A nanobody against a GntR-type helix-turn-helix protein

The binder covers a surface of an HTH gntR-type domain-containing protein formed by the N-terminus, neighbouring helices and a loop between them. The surface is largely hydrophobic, with charged side chains around its rim. All structures and binding changes described here are computational predictions rather than measurements.

Target sequence: MNLDFSSEIPIYIQIAQSIEDGILNGILNEDEVIPSTTEISVKFKINPATVAKGFNLLVDEGIIYKRRGVGMFVSSGSKEKLIQKRKDKFYSNYIVSLIEEAKKLNISTADIIEMIRKGE

Starting nanobody: QVQLVESGGGLVQAGGSLRLSCAASRRTDSIYMMAWFRQAPGKEREFVAKIRWEDGTTTYGDSVKGRFTISRDNAEYLVYLQMDSLKPEDTAVYYCAAGFSPLASFLFEDDWYWGQGTQVTVSS

A model of the two together, with the target as the first chain:
Amino acid sequence: MNLDFSSEIPIYIQIAQSIEDGILNGILNEDEVIPSTTEISVKFKINPATVAKGFNLLVDEGIIYKRRGVGMFVSSGSKEKLIQKRKDKFYSNYIVSLIEEAKKLNISTADIIEMIRKGE
Amino acid sequence: QVQLVESGGGLVQAGGSLRLSCAASRRTDSIYMMAWFRQAPGKEREFVAKIRWEDGTTTYGDSVKGRFTISRDNAEYLVYLQMDSLKPEDTAVYYCAAGFSPLASFLFEDDWYWGQGTQVTVSS
């Protein structure tokens, strides 16, 4: 987890995204324990409430679950759920921004397609 | 400080096999997790495999599932990575890593202790 305190992205969002990335890249598996809010708070010198806010986003989506008195754990099916969530938002998160920037730079659609083919 | 020494890297043809070893010393009674990572030129460090020391539970990155096997000698604090069906895409420096708490499982760079790495090169 690399937190960027200079970013426009709120810290609690970055915490949630880092957990999601760990699940998507396979390092966090189903039923694995997540570091506690205290461990993250002490490590990064972040208010515990901010860490909890990030965790609660994922609890609300069913990505992680709490076992009272034990800790937070990766939910069953979380990787598949996250893949689908990111697919559903792919256009709005990436394609719209790409098109907007291309317009500012006078990059044609044909040029964009060619750039994509080079990255293949 | 824990000390990690990797060995077993080298040059191998595609489809071949290699076995990497990592010997841990000092602080070995406190190890929570051992892992292998790799880094190809111009790419970010990639998770390969990990083993939880207490019960031997293993986890693999998607790119290596079914081809690589992590294992341990619990008494000698040795960790192995058996790499089968090697592809040119597997060419990288492979790092042994040790974690002392669940924080390490979470890719906190400061919470992994790293070996020096061993080069694996897979020729086509």

Both chains are numbered sequentially, without an antibody numbering scheme. At the start, the nanobody's CDR3 lies across target M1, S18, I19, P35 and F44 and offers acidic side chains to target K43. Framework residues F37 and F47 and CDR2 residue K50 meet target I27, while framework D62 pairs with target K79. Every replacement is made in the nanobody, on the running best.

(1) The first round makes E109N/D110E in CDR3, where E109 has no lasting contact and D110 forms a salt bridge with target K43. The predicted affinity class is essentially unaltered, and the pair is not kept. N109 remains unengaged, E110 preserves the bridge while packing against K43, and binder T59 gains a hydrogen bond to target N29. Either acid seems able to serve this lysine.

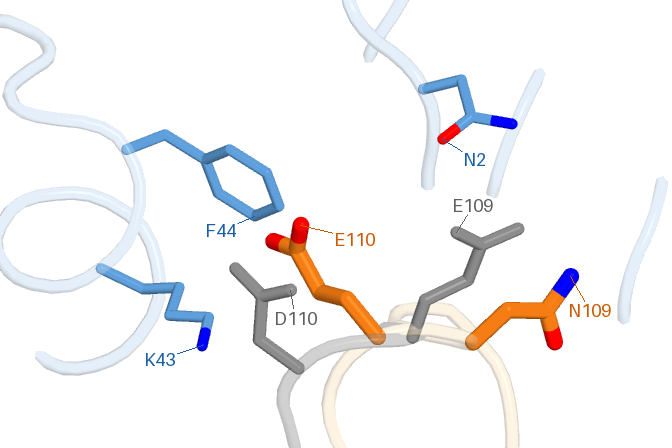
E109N/D110E near target N2, K43 and F44, with old side chains gray, new ones orange and target residues blue. Dashes in these pictures mark polar contacts in a single prediction; only those that persist from model to model count as bonds in the text.

(2) E109L/D111Q changes the unengaged E109 and the other CDR3 acid bridging to target K43. The variant is predicted to lose affinity and is dropped. It cannot be placed reliably on the target, so contacts offer no explanation. Removing two negative charges near a lysine may be costly, but the replacements are not separated here.

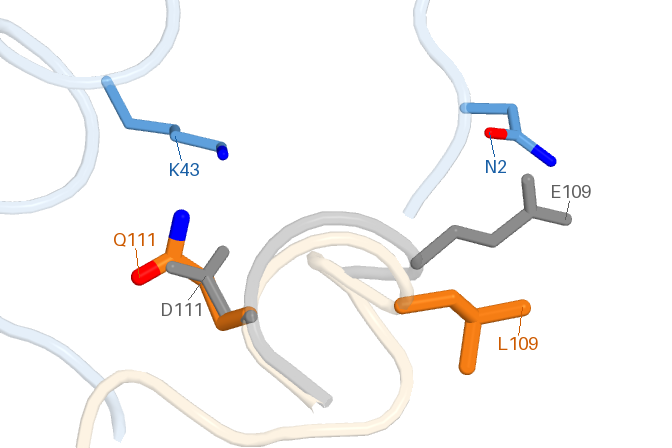
E109L/D111Q, laid onto the earlier pose, near target N2 and K43.

(3) F106L replaces a CDR3 ring lying against target M1, S18, I19 and P35. It renders the binder more potent in the prediction and becomes the running best. L106 touches target I19, P35 and I40, and binder S105 now reaches target L28. A smaller aliphatic side chain probably settles into this hydrophobic patch more easily than a rigid ring.

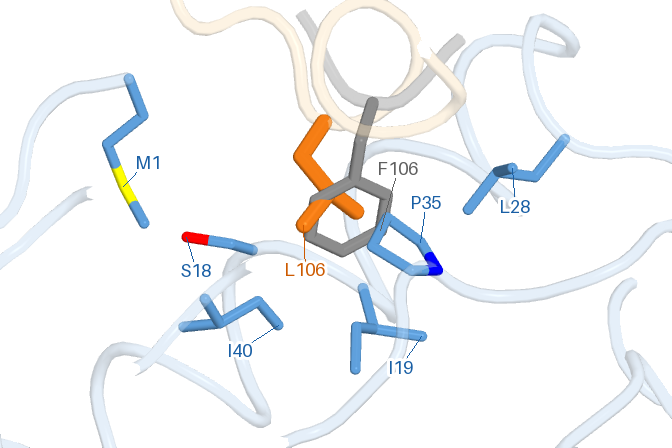
F106L among target M1, S18, I19, L28, P35 and I40.

(4) F108I removes the CDR3 ring that covers target M1, N2 and F44. When it is modeled, the complex is about as stable as before, and F108 stays. I108 finds no consistent partner, but binder L106 gains packing and a backbone hydrogen bond with target M1, which may compensate.

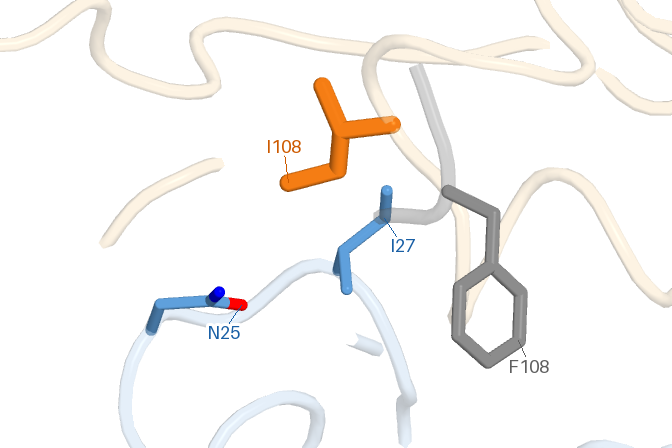
F108I, with the old binder laid onto the new pose, near target N25 and I27.

(5) P102M replaces a CDR3 proline resting on target P35. The computed affinity class is much the same, and proline is retained. M102 touches target V33 as well as P35, so a flexible nonpolar chain appears to fit without adding much.

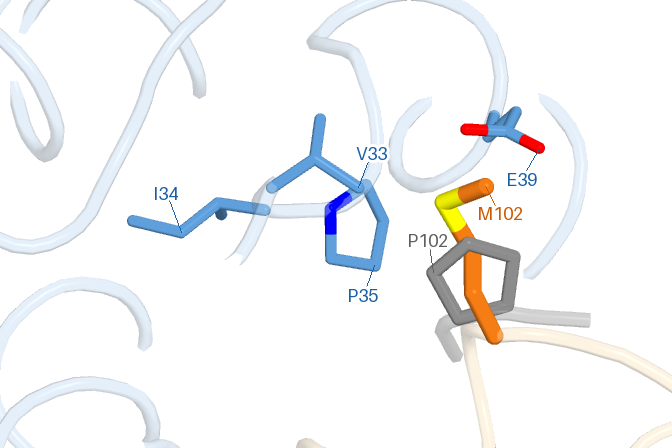
P102M beside target V33, I34, P35 and E39.

(6) P102F/S105T alters the same proline and the CDR3 serine that touches target L28. This variant is expected to lose affinity and is set aside. No dependable binding arrangement emerges. A rigid ring or an added branch might crowd the target loop, though neither can be singled out.

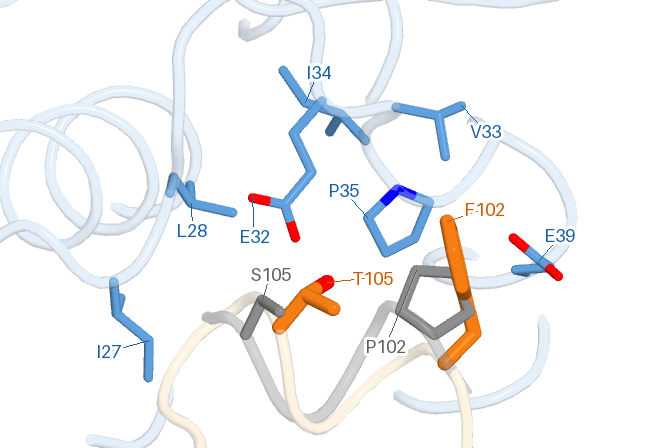
P102F/S105T along target L28, E32, V33 and P35.

(7) E54A/L106F removes a CDR2 acid with no regular contact and restores the ring where L106 meets target I19, P35 and I40. The pair renders the binder less potent in the model and is discarded. Its placement is uncertain, but the loss agrees with the preference for leucine in round 3. E54A may also contribute.

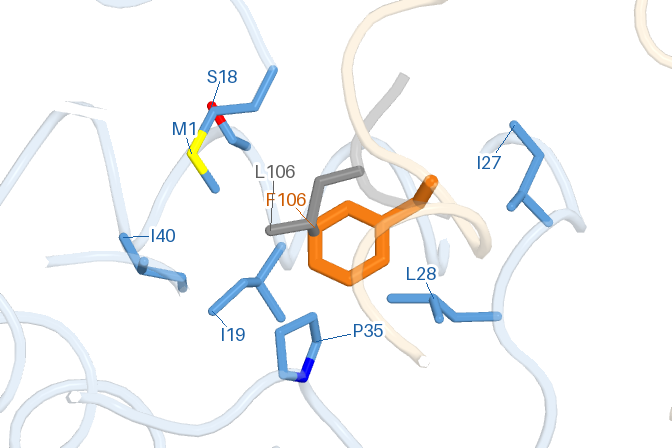
L106F among target S18, I19, P35 and I40.

(8) R52L/F108W changes a CDR2 arginine without a stable partner and the ring over target M1, N2 and F44. When the pair is modeled, the complex is stabilized, and both replacements are carried forward. L52 is likewise unengaged, whereas W108 spreads across target M1, L3, S18, I40 and F44. The larger ring plausibly buries more hydrophobic surface, but an indirect effect of R52L cannot be excluded.

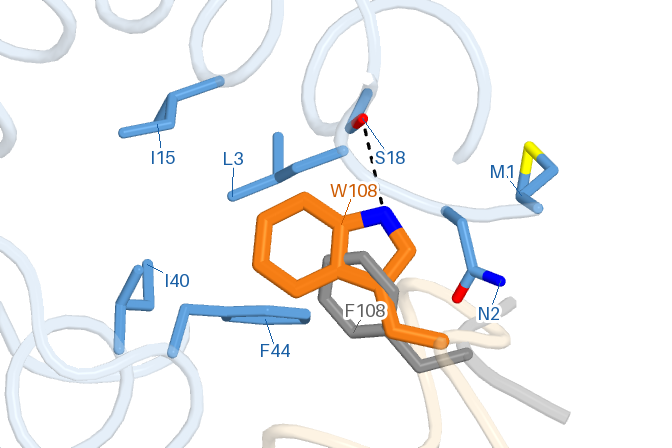
F108W against target M1, L3, S18, I40 and F44.

(9) L103V/W108Q replaces that tryptophan and a CDR3 leucine lying on target P35, E39, I40 and K43. The predicted affinity class is compromised, so neither is kept. V103 reaches only P35 and E39. Q108 touches target M1 and F44 and hydrogen-bonds to the M1 backbone, as binder L106 now does too. These bonds apparently do not repay the reduced nonpolar coverage.

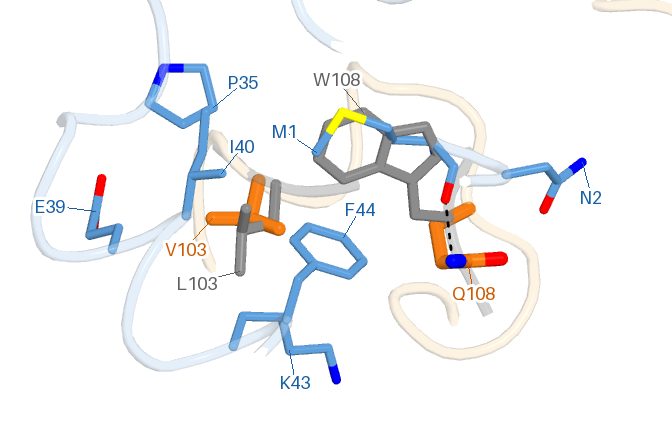
L103V/W108Q near target M1, P35, E39, I40, K43 and F44.

(10) L103Y/L107I changes the same leucine and another in CDR3 that leans on target I27. The variant is predicted to lose a great deal of affinity and is dropped. Y103 hydrogen-bonds to target E39 but leaves I40 and K43, while I107 touches target D21 and I27. Binder P102, S105 and L106 lose their contacts with target P35, L28 and I19 respectively, although L106 picks up L28. The new shapes seem to shift CDR3 out of its seat.

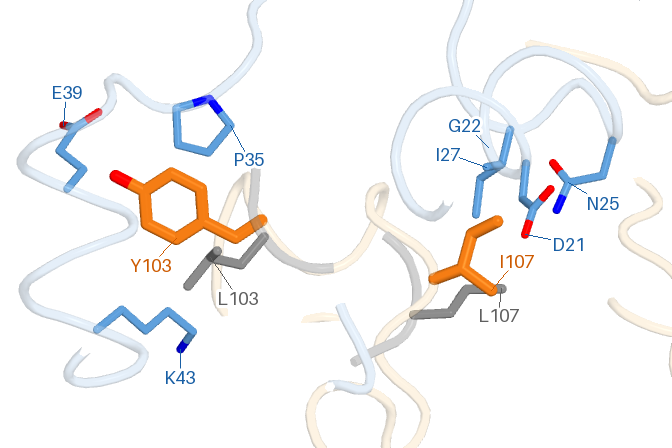
L103Y/L107I near target D21, I27, P35, E39 and K43.

(11) D111Q, now alone, neutralizes an acid paired with target K43. It renders the binder neither more nor less potent in the prediction, and D111 stays. Q111 only grazes the lysine, so this salt bridge appears dispensable. The loss in round 2 may therefore reflect E109L or the combination, although the background has since changed.

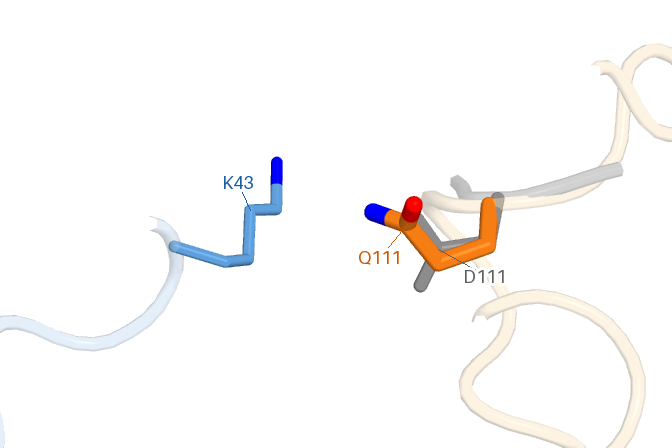
D111Q beside target K43.

(12) K50Q/P102E replaces the proline on target P35 and the CDR2 lysine that packs against target I27, hydrogen-bonds to its backbone and forms a salt bridge with target E32. When the pair is modeled, the complex is severely destabilized, and the running best stands. No trustworthy pose is found. Losing the bridge and placing an acid on a nonpolar patch near target E39 could each be responsible.

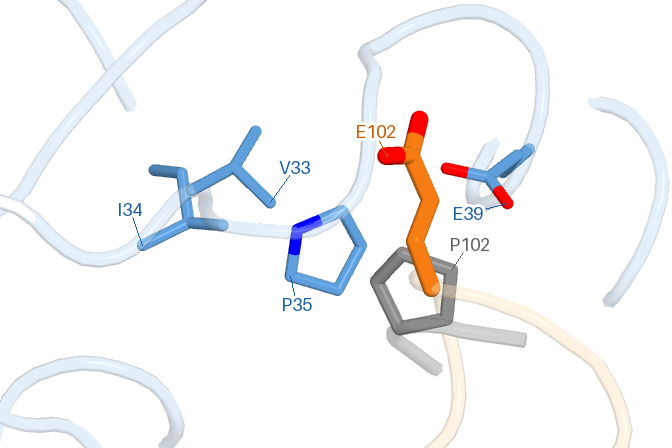
P102E, laid onto the earlier pose, near target V33, P35 and E39.

(13) L106K puts a charge where leucine contacts target I19 and P35. The computed affinity class is heavily compromised, and leucine stays. The variant has no well-defined placement, but this single replacement isolates the position. The likely cost is burying a charged amine among hydrophobic side chains.

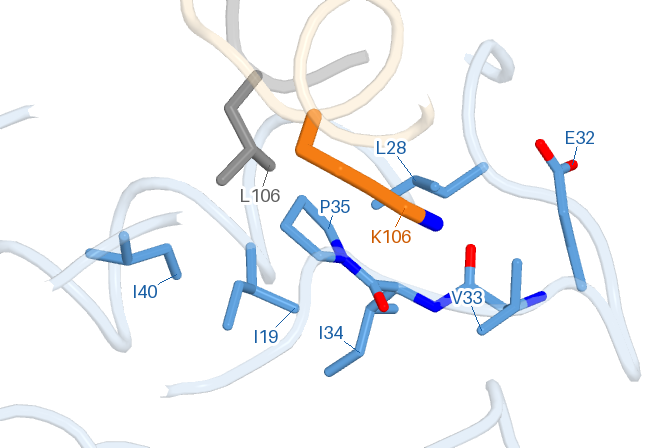
L106K, laid onto the earlier pose, near target I19, L28, P35 and I40.

(14) K50F/T59Q changes the lysine that engages target I27 and E32, together with a CDR2 threonine against target N29. The variant is expected to lose much of its affinity and is not retained. Its position on the target is unresolved. Phenylalanine can supply neither the salt bridge nor the hydrogen bond, and the parallel with round 12 points to K50, although it is never replaced alone.

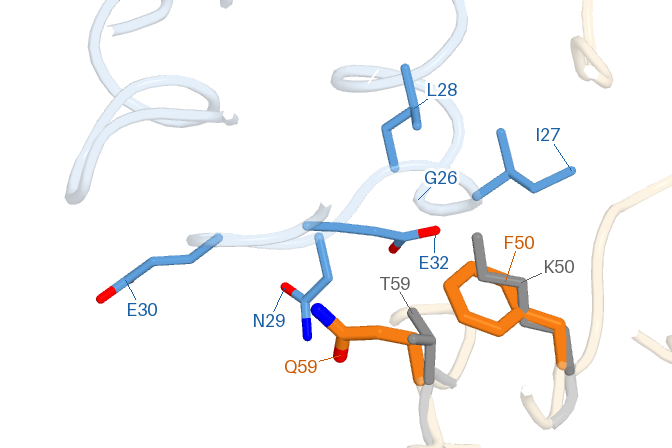
K50F/T59Q, laid onto the earlier pose, near target I27, N29 and E32.

(15) W108F shrinks the ring spanning target M1, L3, S18, I40 and F44. It leaves the binder about equally potent in the model, and tryptophan is retained. F108 touches only M1, so the contacts do not explain the tie. The gain in round 8 thus cannot be credited to tryptophan alone.

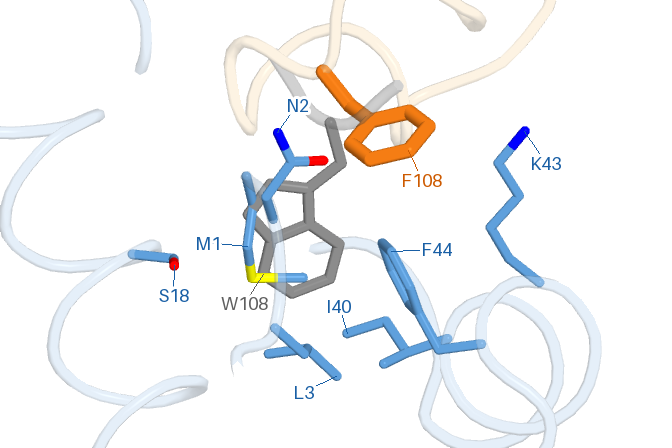
W108F near target M1, L3, S18, I40 and F44.

(16) S105N/L106M alters the CDR3 neighbours that rest on target L28 and on I19 and P35, respectively. When the pair is modeled, the complex is stabilized, and this becomes the running best. N105 keeps L28 and adds a hydrogen bond to target E32. M106 extends to target S18 while holding I19 and P35, although binder W108 loses target M1. The polar bond and the pliable nonpolar chain may both help.

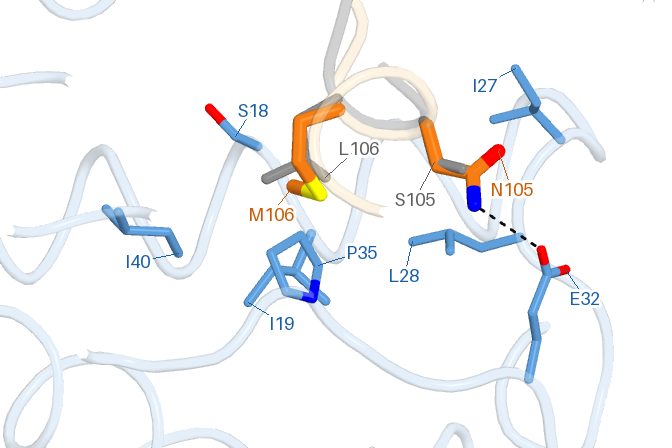
S105N/L106M among target S18, I19, L28, E32 and P35.

(17) T59I/S101H replaces the threonine on target N29 and a CDR3 serine that brushes target E39. The predicted affinity class is sharply compromised, and the pair is dropped. I59 still meets N29, H101 has no settled partner, and binder F37 and W112 gain contact with target I27. However, binder P102 leaves target P35, L103 leaves target E39, and E109 loses a backbone hydrogen bond to target K43. This suggests a displaced CDR3, though either replacement could be the cause.

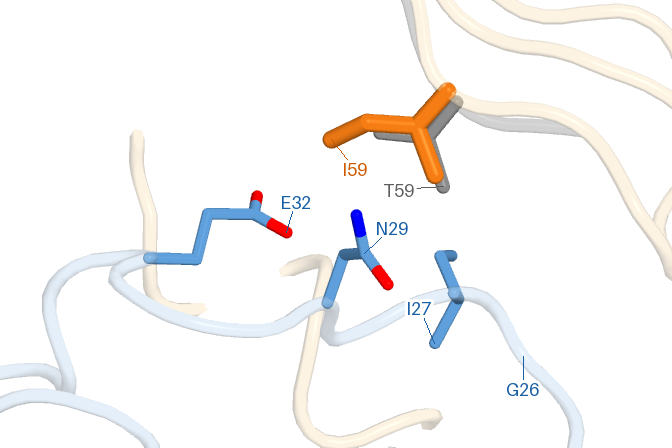
T59I near target G26, I27, N29 and E32.

The best design overall comes from round 16 and differs from the start by R52L/S105N/F106M/F108W. It is predicted to bind far better than the starting nanobody, with moderate confidence in the modeled interface.

Final nanobody: QVQLVESGGGLVQAGGSLRLSCAASRRTDSIYMMAWFRQAPGKEREFVAKILWEDGTTTYGDSVKGRFTISRDNAEYLVYLQMDSLKPEDTAVYYCAAGFSPLANMLWEDDWYWGQGTQVTVSS

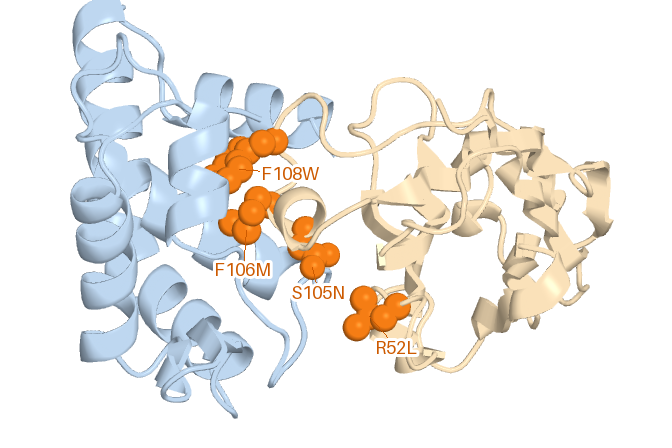
The final complex, with the target pale blue, the binder pale orange and side chains that differ from the start as orange spheres.

For this target, the predictions favor a CDR3 that lays nonpolar side chains over target I19, P35, I40 and F44. Binder position 106 gives the clearest signal, preferring leucine or methionine and disfavoring phenylalanine and especially lysine. Leucines at 103 and 107 and proline or methionine at 102 complete the packing. Tryptophan at 108 covers the most surface, though phenylalanine scarcely differs in predicted binding. At the rim, the favored design addresses target E32 with binder K50 and N105, and keeps binder F47 on target I27 and T59 on target N29. Binder D62 pairs with target K79 but is never varied, while the D111 bridge to target K43 appears optional. On the evidence of paired replacements only, the predictions argue against removing K50, placing a ring or an acid at 102, or introducing bulky rings at 101 or 103.